# Nanobody recognition of a HEAT repeat protein

The target is a HEAT repeat domain-containing protein from Micromonosporaceae.

Target sequence: MPEEIRPQIVDLIIAALQRTYRCKDWLFARLVRHVADEQFTDRIEALSDADDPVVRLRAQFILHVARHPEQRVRYVSWRRWLASAAGT

Starting nanobody, numbered sequentially like the target: QVQLQESGGGSVQAGGSLRLSCVASGSVSSFLLEDWYRQAPGKQRELVAGIVVPTSPEYGDFVKGRFTISRDNAKNTVYLQMDSLKPEDTAVYYCAAHRIGENYDLVEYWGHGTQVTVSS

All structures and binding effects here are model predictions, and experiments might show otherwise.

## P54L and Y104K

The predicted verdict on P54L with Y104K is an improved binder. In CDR2, Leu54 packs on target Pro2 as proline did. In CDR3, Lys104 trades tyrosine's contacts with target Asp11 and Leu12 for Ala15, keeping the backbone hydrogen bond to Arg19. The contacts do not explain the gain, but both changes enter the current lead.

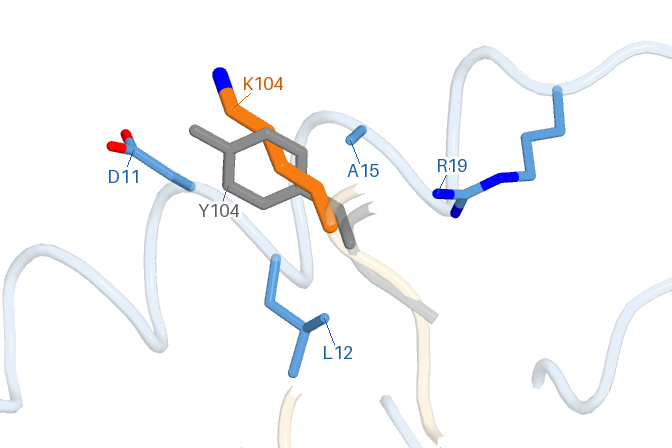
Y104K beside target Asp11, Leu12, Ala15 and Arg19, with the old side chain gray, the new one orange and target residues blue. These views use one predicted model apiece and draw its polar contacts as dashes; some don't hold up in repeat predictions, and the text doesn't count them.

## D35Q and K104R

Carrying D35Q and K104R, the binder is predicted to attach less firmly. Neutral Gln35 in CDR1 gives up the salt bridge to target Arg30 and rests on Leu27. Arg104 pairs with target Asp11 but also approaches the like-charged Arg43. The pose shifts, and the lost bridge and possible repulsion may outweigh the new pairing.

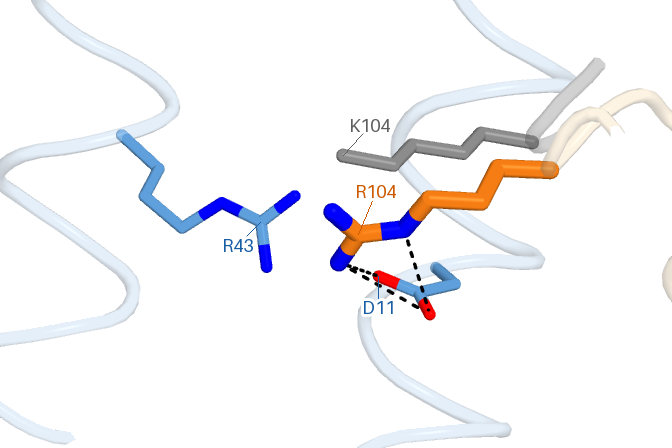
K104R with target Asp11 and Arg43, the old binder laid onto the new pose.

## V52A, Y59D and L106T

Predicted affinity decreases after V52A, Y59D and L106T, relative to the current lead. In CDR2, Ala52 keeps target His34 but loses Leu31, and Asp59 lacks tyrosine's backbone hydrogen bond to Arg72. In CDR3, Thr106 gains hydrogen bonds to target Lys24 but releases Leu27. These polar gains may not repay the lost hydrophobic packing.

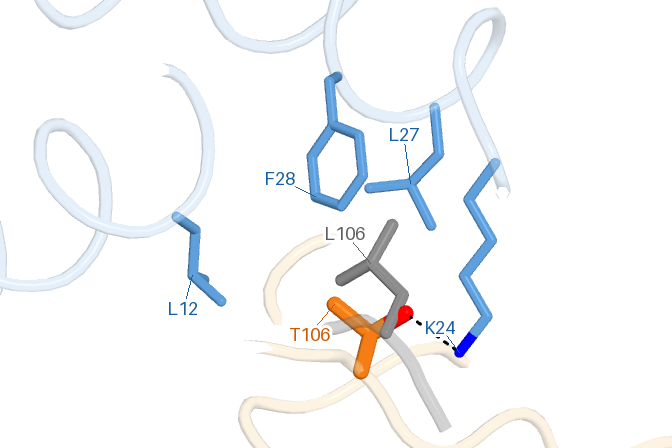
L106T among target Leu12, Lys24, Leu27 and Phe28.

## L32N, T55S and S56P

For L32N, T55S and S56P, the computed verdict is a severely impaired binder, with no reliable pose. The lead's Leu32, in CDR1, packs against target Ile9 and Leu31, where a polar amide would probably fit poorly. The CDR2 changes may also contribute, since Thr55 lay against target His34 and Ser56 grazed Arg33 and His34.

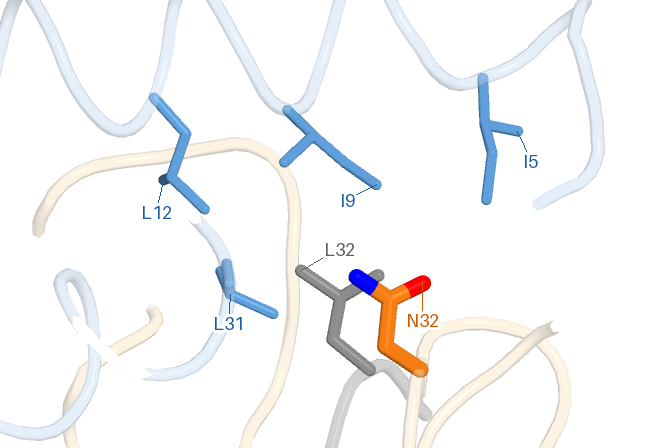
L32N near target Ile9 and Leu31, laid onto the earlier design's pose.

## V52L, E58W and Y59Q

With V52L, E58W and Y59Q, the binder is expected to hold far less firmly, and its placement is uncertain. Tryptophan cannot reproduce the salt bridges from Glu58 to target Arg30 and Arg33, a plausible cause. The changes also disturb Val52, which touched target Leu31 and His34, and Tyr59, which bonded to Arg72.

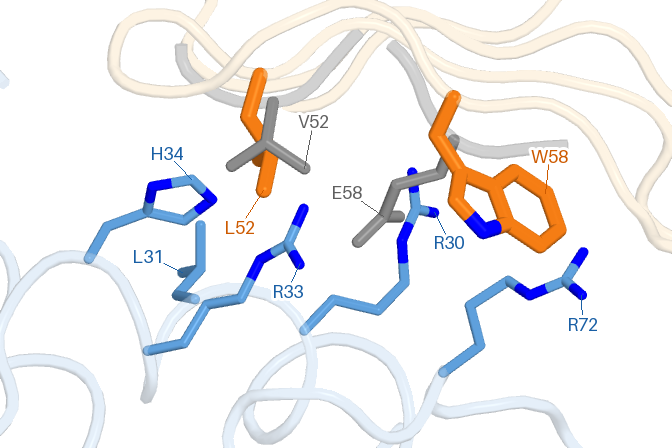
V52L and E58W near target Arg30, Leu31, Arg33 and His34, laid onto the earlier design's pose.

## S30N, S56D and V107D

Following S30N, S56D and V107D, predicted affinity increases. Where serine only brushed the target, Asp56 forms salt bridges with Arg33 and Arg72, and both packs against and hydrogen-bonds to His34. Binder Glu58 also engages target Arg72. A carboxylate suits this basic patch and is the likeliest explanation, although it is not tested alone. Binder positions 30 and 107 make no lasting contact before or after. All three changes are carried forward.

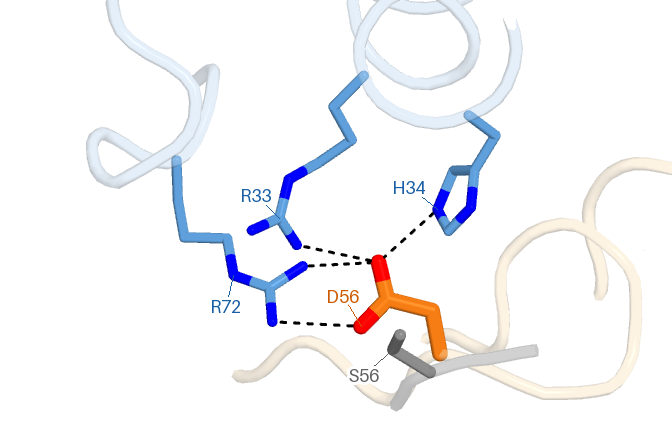
S56D with target Arg33, His34 and Arg72.

## L32V, L33W and H98I

The L32V, L33W and H98I candidate is predicted to be a much poorer binder. Val32 keeps target Leu31 but loses Ile9. Its neighbor Trp33 loses target Leu27, which Ile98 in CDR3 scarcely reaches, unlike histidine. Binder Asp56 also gives up its bonds to target His34 and Arg72, suggesting that the bulky indole may unsettle the wider interface.

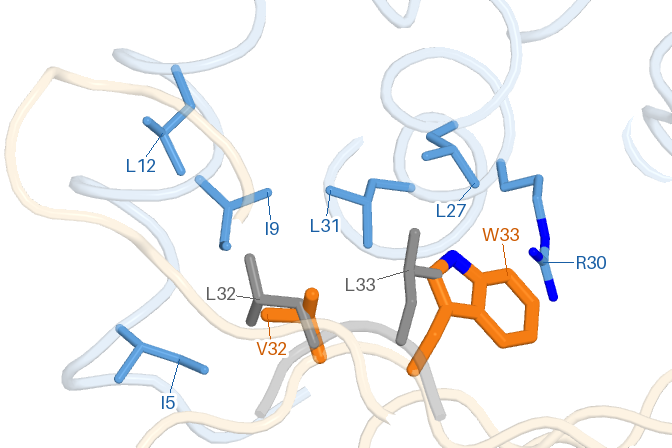
L33W and L32V beside target Ile9, Leu27, Arg30 and Leu31.

## L32E, L33A and D35E

Carrying L32E, L33A and D35E, the binder is modelled to attach far more weakly, without a dependable pose. The replaced leucines covered target Ile9, Leu27 and Leu31. A charge at one position and a mere methyl group at the other probably serve that oily surface badly. Glu35 remains acidic, but whether it still pairs with target Arg30 is unknown.

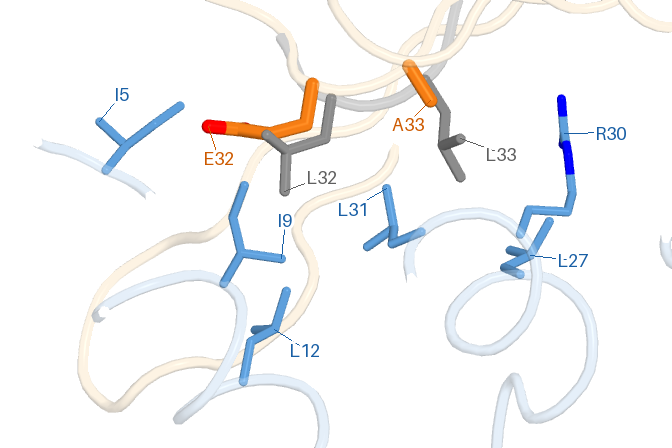
L32E and L33A near target Ile9, Leu27 and Leu31, laid onto the earlier design's pose.

## L32N, G50N and Y59F

Computed affinity drops sharply with L32N, G50N and Y59F, and no trustworthy complex emerges. Asparagine again replaces the leucine that packed on target Ile9 and Leu31, making it a recurring suspect. In CDR2, Asn50 adds bulk where glycine skimmed target Arg30, and Phe59 replaces a tyrosine that now has a backbone hydrogen bond to Arg74.

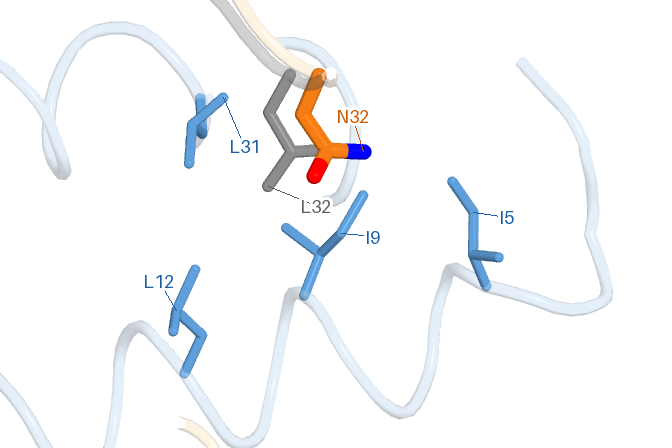
L32N near target Ile9, Leu12 and Leu31, laid onto the earlier design's pose.

## L33I, D56G and K104Y

The predicted verdict for L33I, D56G and K104Y is a greatly impaired binder. Ile33 retains target Leu27 and Leu31 but not Arg30, and Tyr104 adds packing on Asp11 and Leu12. Gly56 surrenders all of aspartate's contacts, and binder Glu58 also leaves target Arg72. The loss of this charged network probably outweighs the added packing.

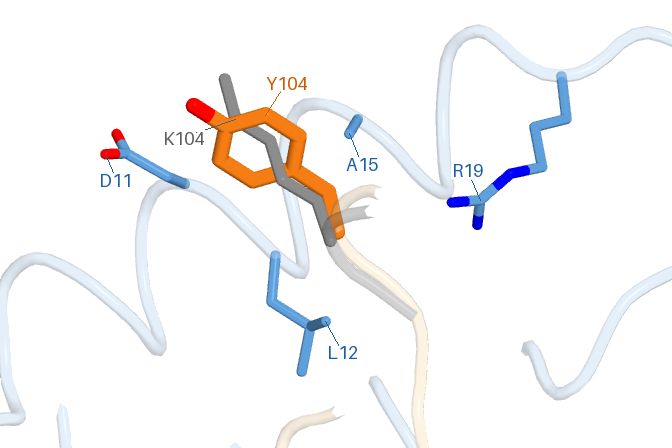
K104Y with target Asp11, Leu12, Ala15 and Arg19.

## L32S, K104P and D105R

With L32S, K104P and D105R, the binder is expected to attach much less firmly. Small, polar Ser32 loses target Ile9 and hardly meets Leu31. Pro104 stays on target Ala15, but its backbone hydrogen bond moves from Arg19 to Tyr21. Arg105 reverses the charge that paired with target Arg19 and Lys24. Both packing and charge matching probably suffer.

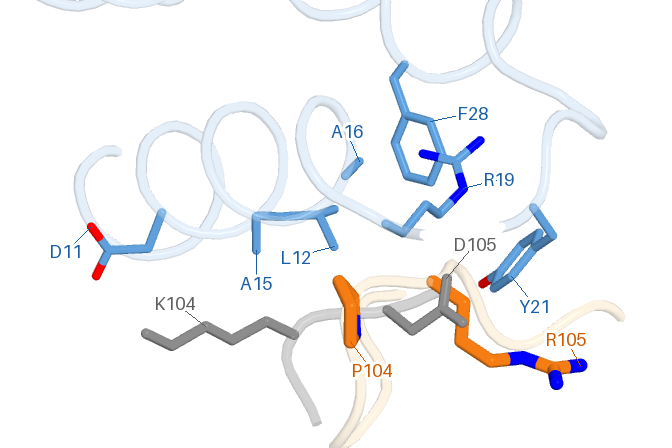
K104P and D105R beside target Ala15, Arg19, Tyr21 and Phe28.

## L32M, V53P and D56I

Predicted affinity falls steeply after L32M, V53P and D56I, leaving the binding mode unresolved. Isoleucine cannot replace the salt bridges from Asp56 to target Arg33 and Arg72. Proline may reshape CDR2 where Val53 touched target His34. Met32 stays hydrophobic, and its fit against target Ile9 and Leu31 cannot be judged here.

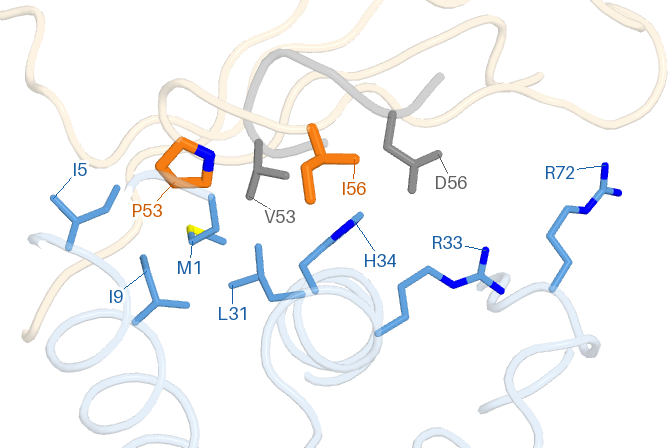
V53P and D56I with target Arg33, His34 and Arg72.

## L33Q, D56H and D105L

The L33Q, D56H and D105L candidate is computed to be a far weaker binder. Gln33 hydrogen-bonds to target Arg30 and the Leu27 backbone, but no longer packs on Leu27 or Leu31. His56 merely rests on target His34, and Leu105 on Arg19. Both positions lose their salt bridges, which the new hydrogen bonds seem unable to offset.

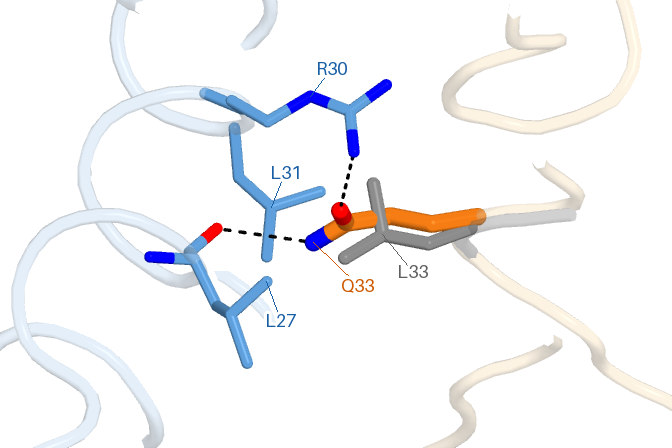
L33Q with target Leu27, Arg30 and Leu31.

## D56P and Y59F

Carrying D56P and Y59F, the binder is predicted to hold less firmly. Pro56 has no lasting contact where aspartate engaged target Arg33, His34 and Arg72. Phe59 still makes a backbone hydrogen bond, to target Arg72 instead of Arg74, so the missing carboxylate is the likelier cost. Binder Leu33 also slips off target Leu27 and Arg30.

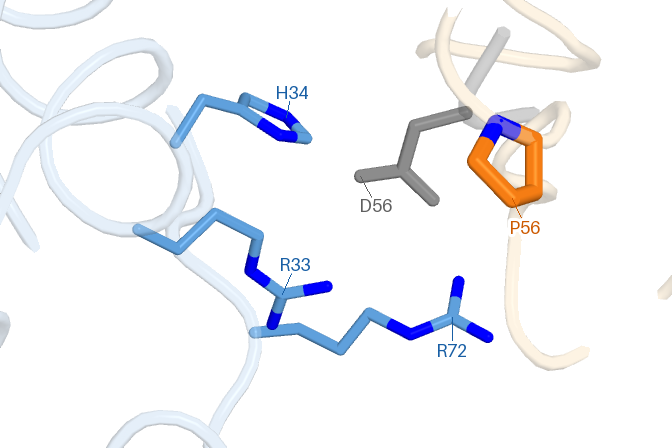
D56P beside target Arg33, His34 and Arg72.

## D56I and E58F

Against the current lead, modelled affinity decreases greatly with D56I and E58F, and the binder cannot be placed with confidence. The original acids paired with target Arg30, Arg33 and Arg72. Hydrophobic replacements would leave these arginines without their partners, which supports a central role for negative charge in CDR2.

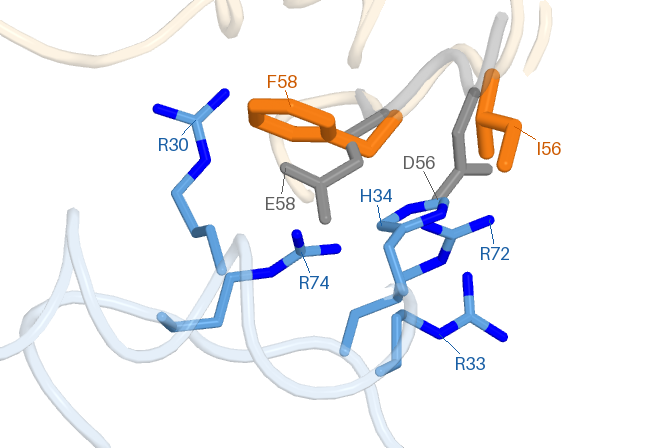
D56I and E58F near target Arg30, Arg33 and Arg72, laid onto the earlier design's pose.

## L32V, L33I and H98Y

For L32V, L33I and H98Y, the predicted verdict is an improved binder. The contacts are preserved: Val32 meets target Ile9 and Leu31, Ile33 meets Leu27, Arg30 and Leu31, and Tyr98 meets Leu27. Binder Leu106 also packs on target Leu27 again, hinting at a snugger hydrophobic fit. L32V and L33I each appeared in an unfavorable candidate, so their effect seems to depend on the accompanying changes. All three join the current lead.

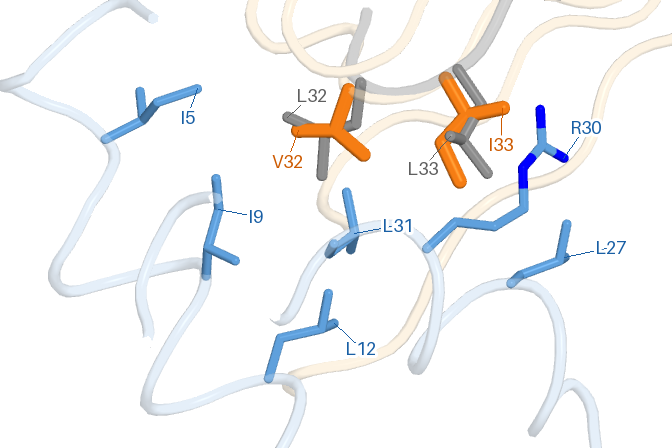
L33I and L32V against target Ile9, Leu27, Arg30 and Leu31.

## P57D, Y59Q and K104G

With P57D, Y59Q and K104G, the binder is expected to attach less firmly. Asp57 and Gln59 lose the backbone hydrogen bonds to target Arg72 and Arg74, respectively, and binder Glu58 parts from Arg72. Gly104 keeps its bond to target Arg19 but cannot pack on Ala15. The extra CDR2 acid finds no steady partner, suggesting that placement matters as much as charge.

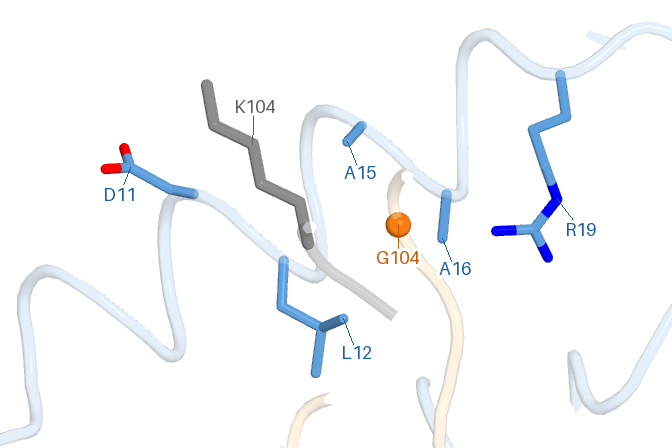
K104G near target Ala15 and Arg19.

## I33R, V52I and Y98G

Predicted affinity declines heavily following I33R, V52I and Y98G, with no credible pose. Arg33 of the binder would bring positive charge to target Leu27 and Leu31, beside the like-charged Arg30. Gly98 removes the ring that covered target Leu27. Both look more disruptive than the modest enlargement of Val52 next to target His34.

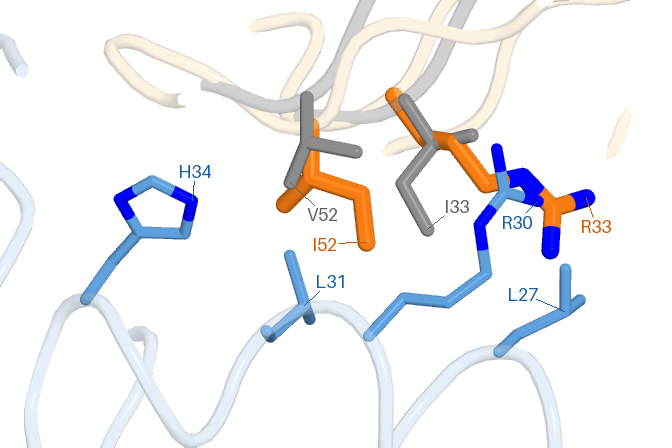
I33R and V52I near target Leu27, Arg30, Leu31 and His34, laid onto the earlier design's pose.

## What the target asks of a binder

The best design carries S30N, L32V, L33I, P54L, S56D, H98Y, Y104K and V107D. It is predicted to bind far better than the starting nanobody, with a confidently modelled interface.

Final sequence: QVQLQESGGGSVQAGGSLRLSCVASGSVSNFVIEDWYRQAPGKQRELVAGIVVLTDPEYGDFVKGRFTISRDNAKNTVYLQMDSLKPEDTAVYYCAAYRIGENKDLDEYWGHGTQVTVSS

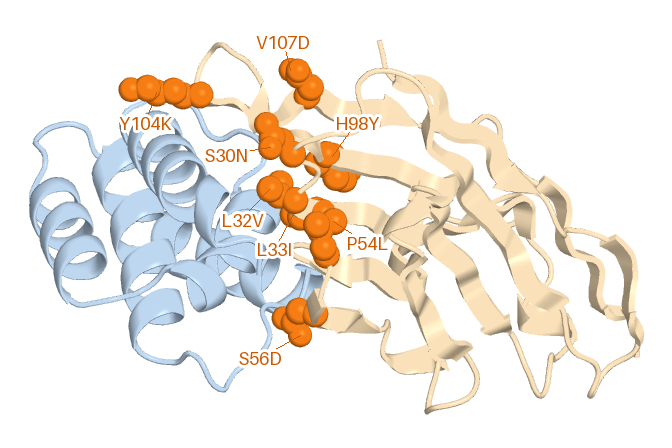
The final complex, with the target pale blue, the binder pale orange and side chains that differ from the start as orange spheres.

The predictions favor a hydrophobic center flanked by acids, although grouped changes leave individual contributions inferred. Binder positions 32 and 33 suit compact aliphatic side chains against target Ile9, Leu27 and Leu31. Binder Tyr98 adds to the cover of target Leu27, as does Leu106, which also reaches Leu12 and Phe28.

Around this center, the favored design pairs Asp35, Asp56, Glu58 and framework Asp61 with the target's Arg30, Arg33, Arg72 and Arg74, and Asp105 with Arg19 and Lys24. It keeps Pro57, Tyr59 and Lys104, whose backbone hydrogen bonds may help hold the loops in place.

The predictions argue against polar or charged residues at binder positions 32 and 33, against alanine or tryptophan at 33, and against removing or reversing the charges at 35, 56, 58 and 105.